The surface this nanobody covers, on a bacterial GIY-YIG domain-containing protein, consists mainly of a helix and a neighbouring strand. CDR1, CDR2 and part of the framework lie over the helix, while CDR3 follows the strand and reaches a second helix near the target's C-terminus.

Target: MSDWFCYLLRCADDTLYCGITNDLEKRLVAHNAGEGAKYTRGRTPVMLLYRENCVDKSAALKREIQIKRLPRAQKWLLCGISPQAVG

Starting nanobody: QVQLVESGGGSVQAGGSLRLSCAASGVTSRLLYMGWFRQAPGKQREFVAAIITKDDSPYYADSVKGRFTITRDNAKNTMYLQMDSLKPEDTAVYYCNALAARSPTRADMYWGQGTQVTVSS

Co-folded model of the target and the binder:
């Protein structure tokens, strides 16, 4: 198993953020400290809902693109949450 | 069912110290990290500190660096926040939180009920 993950965060405003990383715990702490990404600054605390181990960085990048293109409802389903339950 | 219980809050004069504790019970899966947020009246909840459980690496918000120290007792699933050189702006309800892996693809975040810290000038 590689160290690369593609992941989804639930932000404080109930939007979803997709990213990749080779150190998931450190990346999540960075997001919550306001040092993660421009999008997640001002939307903390963020909650890790979904993580997917990828075979390498290239696979993680490709998966990130695929997930970002998904409709909002499908992103929530990846997180194991019914789109209707979110509203 | 993971439960987080904070303790150690209270009132102190500026320049004083407090030590917060957070005990995790009902832990049936691996904790990924434990941390502290705080919320002052009329403000949004903000990050204070976190500790990553695999290597106990600590992380701090800029506003508390050099004054606060986070540690963990692995044997007891208990986290501590030593708060030194306290300032009135540190006054807030402090919340313990933890991230637990539920499965290879899912994680859950848990919150405590909070403990009040009041710093008088």

Every complex here is a computed model, and every binding outcome is a prediction rather than a measurement. Numbering runs sequentially along each chain, without an antibody scheme. Mutations are always in the binder, and each mutant is compared with the template, the best design up to that point.

## Mutant 1: L32F+P104Y

For L32F+P104Y, the prediction is a loss of affinity. In CDR1, F32 keeps the leucine's contact with target E25 and adds target L28. In CDR3, Y104 retains the backbone hydrogen bond to target R51. However, binder K54 loses its salt bridge to target E25, and binder L99 leaves target L48. The rings may unsettle the fit, though neither can be blamed individually.

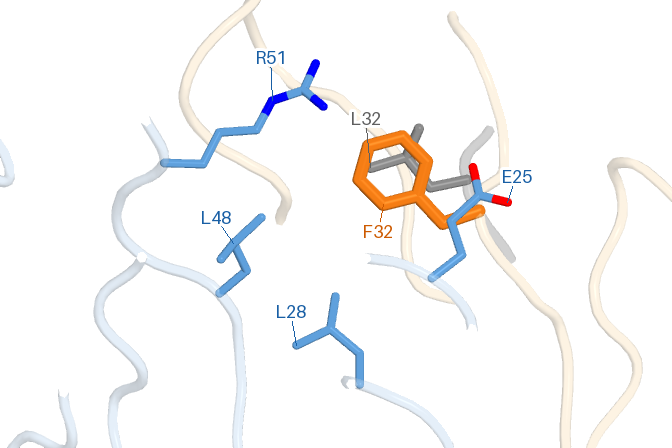
L32F with target E25, L28, L48 and R51, showing the old side chain in gray, the new one in orange and target residues in blue. Throughout, dashed lines are the polar contacts of just the one model drawn; only those that persist from model to model count as bonds in the text.

## Mutant 2: D108K

D108K is predicted to benefit binding. The CDR3 aspartate has no steady partner, and the lysine only grazes target L48, so direct contacts do not explain the gain. The charge reversal may act at longer range or on the loop's shape. K108 enters the template.

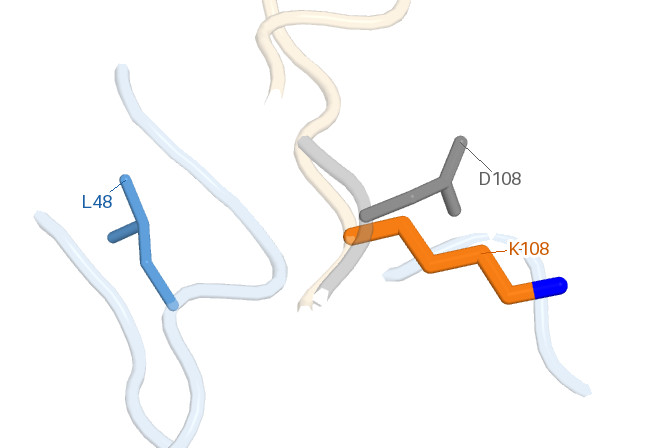
D108K beside target L48.

## Mutant 3: A107G

With A107G, the binder's modelled hold loosens greatly. A107 rests against target L48 and forms a backbone-to-backbone hydrogen bond with target L49. Glycine keeps neither interaction firmly. Losing the methyl and freeing the backbone probably weakens CDR3's pairing with the strand.

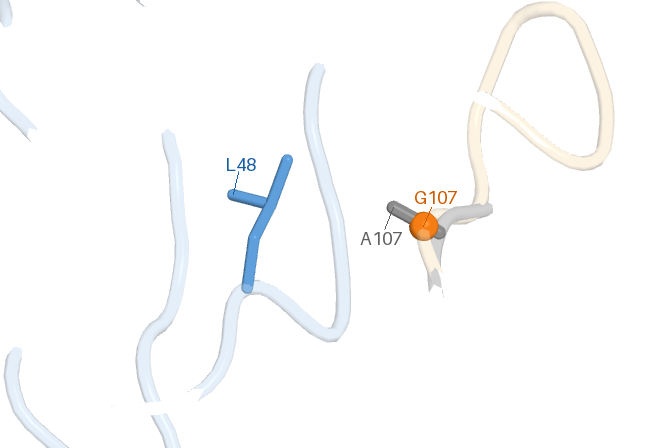
A107G beside target L48.

## Mutant 4: T105S

Take T105S, which is predicted to hurt binding badly. Both residues touch target Y50 and pair with the backbone of target R51, so the contacts do not account for the drop. Serine may simply offer the tyrosine ring too little nonpolar surface.

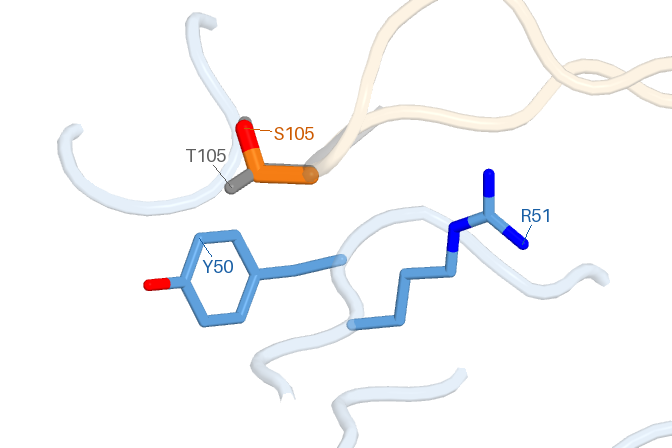
T105S with target Y50 and R51.

## Mutant 5: I52A+Y59T

Against the template, I52A+Y59T shows a large loss of predicted affinity. In CDR2, I52 covers target E25, K26 and V29, whereas alanine just brushes E25. Position 59 keeps target V29 but loses K26. New polar contacts form, including a salt bridge from binder D55 to target K26, but binder K54 loses its bridges to target D23 and E25. Shrinking both side chains probably leaves the helix poorly covered.

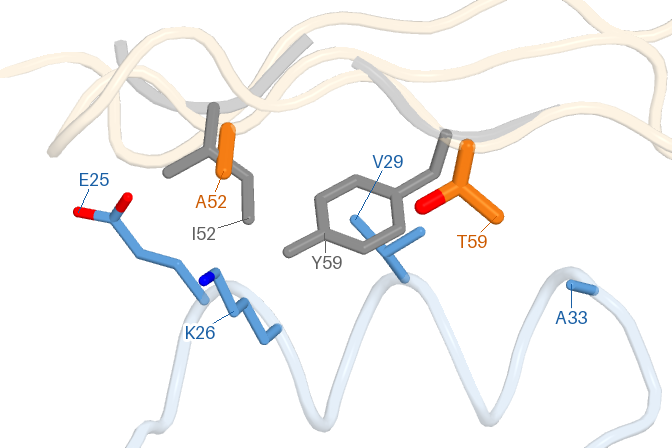
I52A+Y59T with target E25, K26, V29 and A33.

## Mutant 6: T105A+R106Q

For T105A+R106Q, the computed result is a steep fall in affinity. A105 keeps the backbone pairing with target R51 but loses Y50. R106 hydrogen-bonds to the backbone of target L78 and lies against C79, while the shorter, neutral glutamine makes only glancing contacts. Either loss could be responsible.

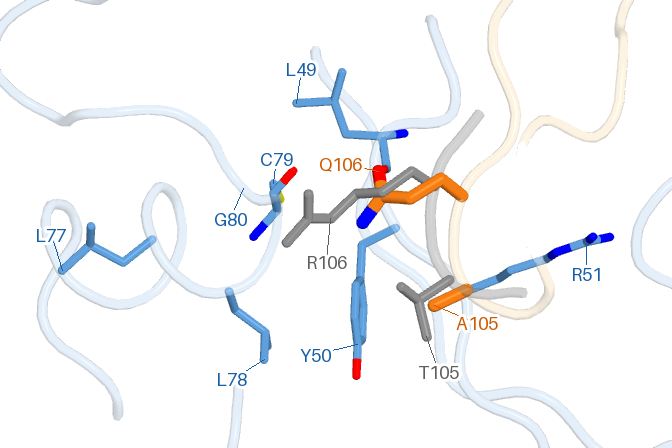
T105A+R106Q with target L49, Y50, R51 and L77 through G80.

## Mutant 7: A101P+S103L

A101P+S103L is predicted to be very detrimental. Position 101 still only skims target R51, but the backbone hydrogen bonds to that arginine from binder positions 103 and 104 disappear. So does the salt bridge between binder R30 and target E25. A rigid proline, a bulky leucine or both may reshape CDR3.

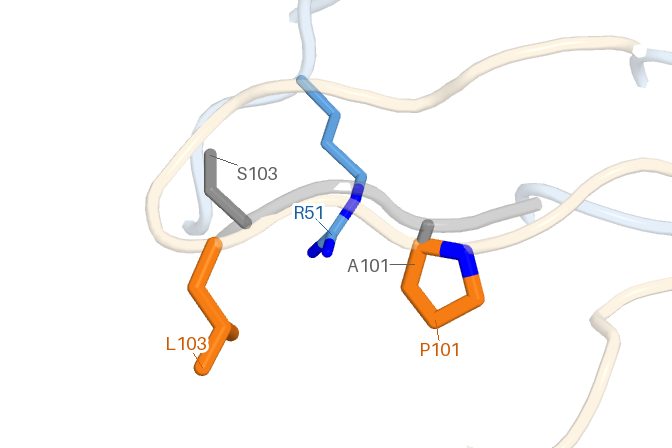
A101P+S103L beside target R51.

## Mutant 8: K54H

Once K54H is present, the predicted grip slackens sharply. The CDR2 lysine bridges target D23 and E25, whereas histidine finds no steady partner. Being shorter and mostly uncharged, it is probably a poor match for this acidic patch.

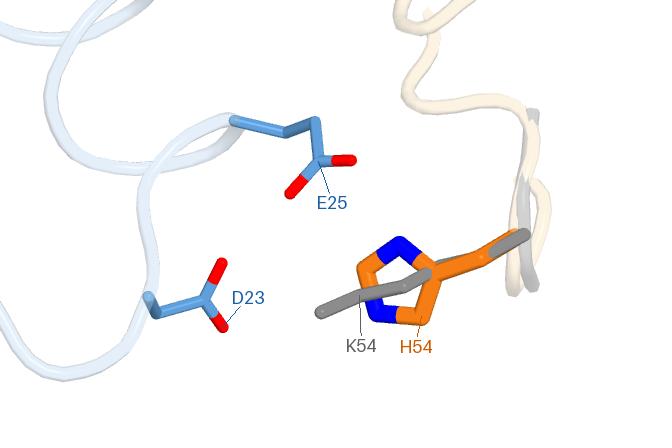
K54H with target D23 and E25.

## Mutant 9: L32Y+R106Y

Consider L32Y+R106Y, which is expected to harm binding severely. In the template, L32 touches target E25 and R106 engages target L78 and C79. The mutant cannot be placed reliably on the target, so its contacts offer no explanation.

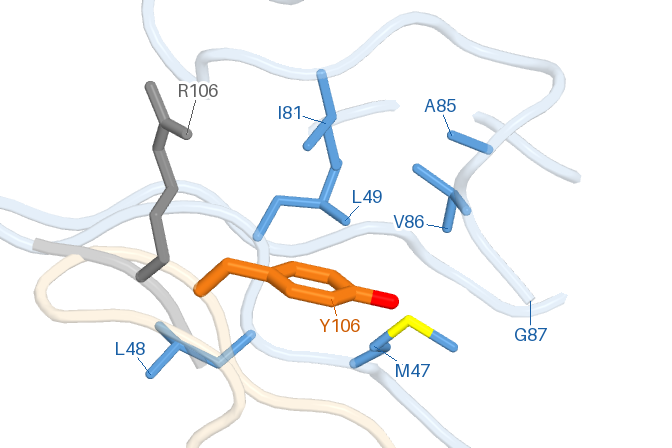
R106Y in an uncertain placement, with target M47, L48, L49, I81, A85, V86 and G87.

## Mutant 10: I52K+R106Y

Relative to the template, I52K+R106Y has far lower predicted affinity. Again, the placement is unreliable. Lysine would bring a positive charge near target K26, and tyrosine may be unable to copy the arginine's hydrogen bond to target L78. R106Y recurs here, which makes it suspect, but it is never tested alone.

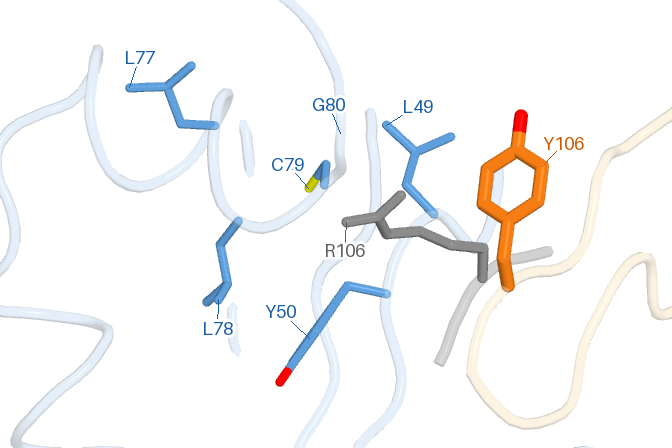
R106Y, with the mutant laid onto the earlier design's pose, beside target L49, Y50 and L77 through G80.

## Mutant 11: A101L+P104E

For A101L+P104E, the prediction is a gain of affinity. L101 settles against target R51, which alanine hardly reaches, and E104 keeps the backbone hydrogen bond to it. Leucine may suit the arginine's aliphatic stem, though this pair alone cannot assign credit. The gain comes despite lost contacts from binder I52 to target V29, binder K54 to target D23, and binder S103 to target R51. Both mutations are carried forward.

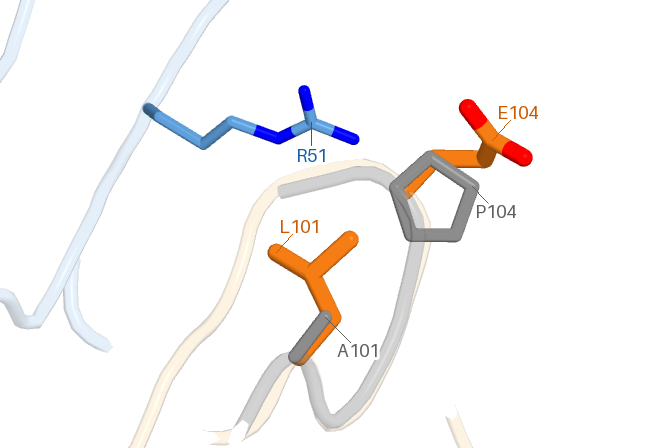
A101L+P104E beside target R51.

## Mutant 12: K108Y+M109A

K108Y+M109A is predicted to be detrimental. Y108 grazes target L48 just as lysine does, A109 still touches target M47, and framework R45 gains a contact with target P45. These contacts leave the decline unexplained, though losing the lysine's charge could matter.

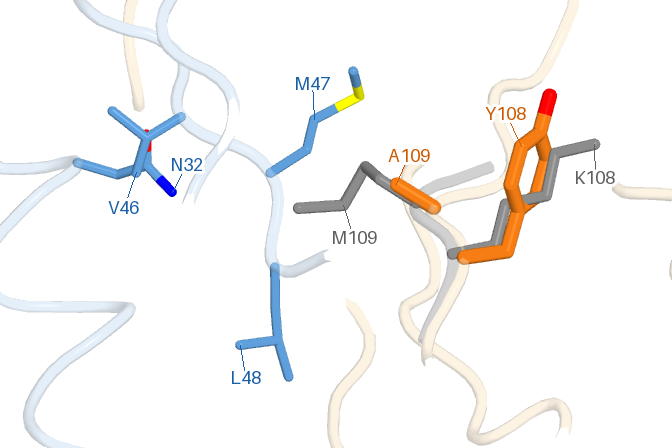
K108Y+M109A with target N32, V46, M47 and L48.

## Mutant 13: L99Q+M109A

With L99Q+M109A, the modelled hold tightens. In CDR3, Q99 preserves the leucine's contact with target L48 and adds a hydrogen bond to its backbone. A109 stays against target M47, and binder A107 gains packing against target L49. An amide suits an exposed strand backbone and plausibly helps, but neither mutation is tested alone. Both join the template.

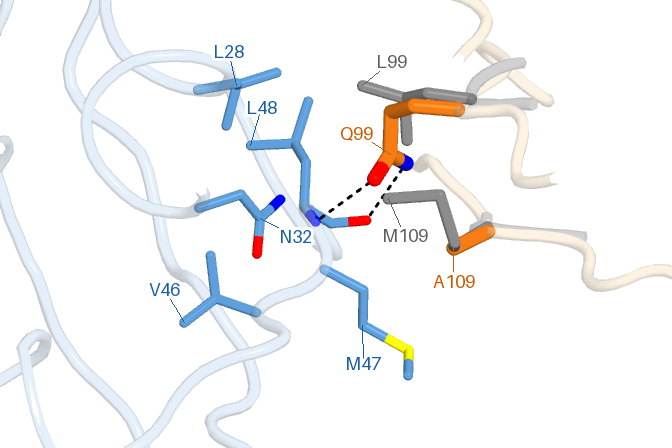
L99Q+M109A with target L28, N32, V46, M47 and L48.

## Mutant 14: Y59F+T105R

Now take Y59F+T105R, which leaves predicted binding about the same. F59 keeps target V29 and picks up K26, suggesting that the hydroxyl is dispensable. R105 preserves the contacts with target Y50 and R51 and also reaches target E52. Unlike serine or alanine, its long stem may cover Y50 adequately, although the two mutations could be offsetting each other. Neither is kept.

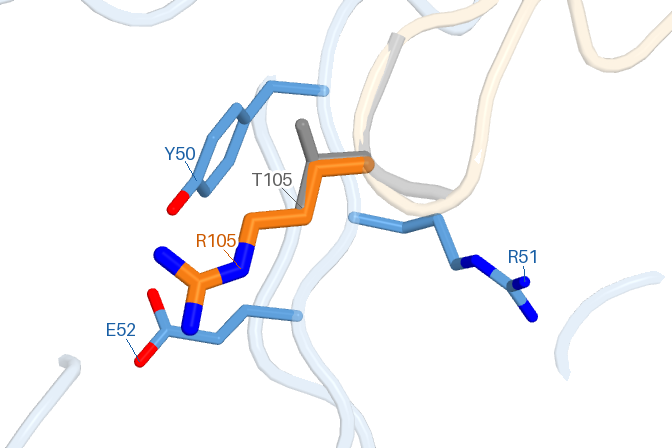
T105R with target Y50, R51 and E52.

## Mutant 15: E104P

Compared with the template, E104P shows essentially no change in predicted affinity. Restoring proline reduces the backbone hydrogen bond with target R51 to a faint contact, at no apparent cost. This suggests that A101L supplies the earlier gain, although the background now differs. E104 stays.

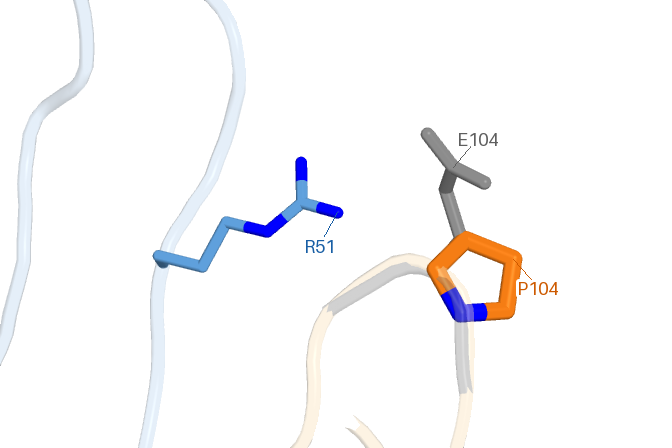
E104P beside target R51.

## Mutant 16: R30K+A107P

For R30K+A107P, the prediction is a large loss of affinity. K30 keeps the CDR1 salt bridge to target E25. P107 touches target L48, Y50 and R51 but, lacking an amide hydrogen, loses the backbone bond to L49. Binder Q99 also shifts from packing against target L48 toward L28 and V46. Disrupted strand pairing is the likelier cause, consistent with the glycine result, though proline is not isolated.

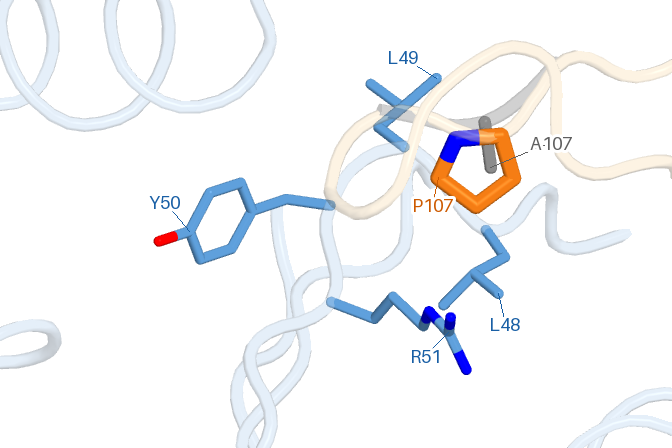
A107P with target L48, L49, Y50 and R51.

## Mutant 17: L101N

L101N is predicted to be roughly neutral. Asparagine keeps the contact with target R51 and adds a hydrogen bond, while framework F47 loses target V29. Reaching the arginine may therefore matter more than being hydrophobic. L101 is retained.

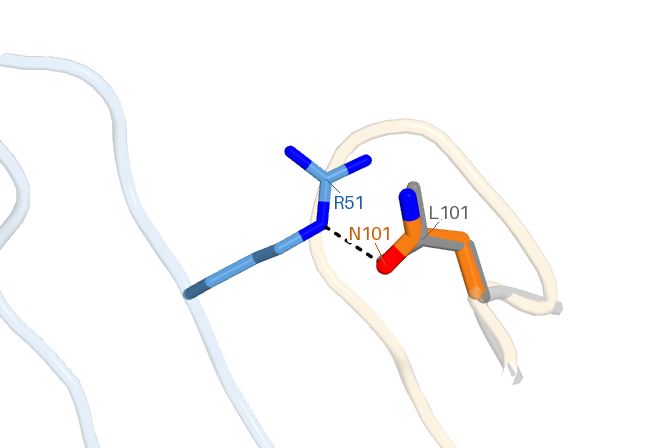
L101N beside target R51.

## What the predictions favor

The best design is mutant 13, carrying L99Q+A101L+P104E+D108K+M109A, all in CDR3. It is predicted to bind far better than the start, and its interface is modelled with confidence.

Final nanobody: QVQLVESGGGSVQAGGSLRLSCAASGVTSRLLYMGWFRQAPGKQREFVAAIITKDDSPYYADSVKGRFTITRDNAKNTMYLQMDSLKPEDTAVYYCNAQALRSETRAKAYWGQGTQVTVSS

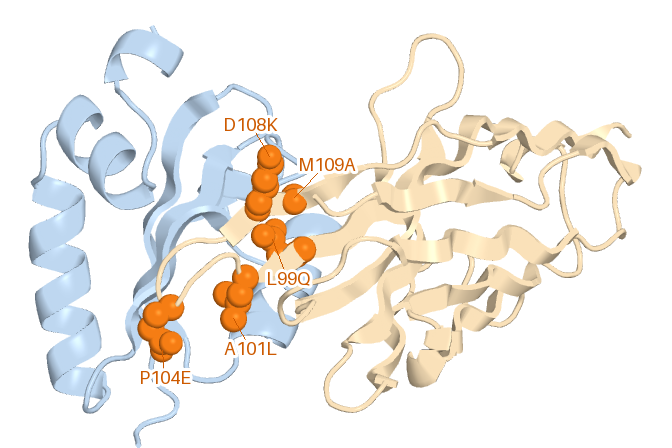
The final complex, with the target in pale blue, the binder in pale orange and the side chains that differ from the start as orange spheres.

Along the target's helix, the predictions favor a long cation at binder 54 facing target E25, and substantial hydrophobic side chains at binder 52 and 59. Binder R30, Y33, F37, F47 and W111 also line the interface, though their individual importance is untested.

Along the strand, they favor intact backbone pairing through binder 105 and 107. That means threonine or possibly arginine at 105 against target Y50, alanine at 107, and arginine at 106 to reach the backbone of target L78. Around this core, the preferred residues are glutamine at binder 99 together with alanine at 109, leucine or asparagine at 101, and lysine at 108. Position 104 accepts glutamate or proline.

The models argue against histidine at binder 54, trimming 52 and 59 together, small residues at 105, and glycine or proline at 107. On the weaker evidence of paired mutations, they also discourage replacing R106, putting aromatics at 32, and combining proline at 101 with leucine at 103.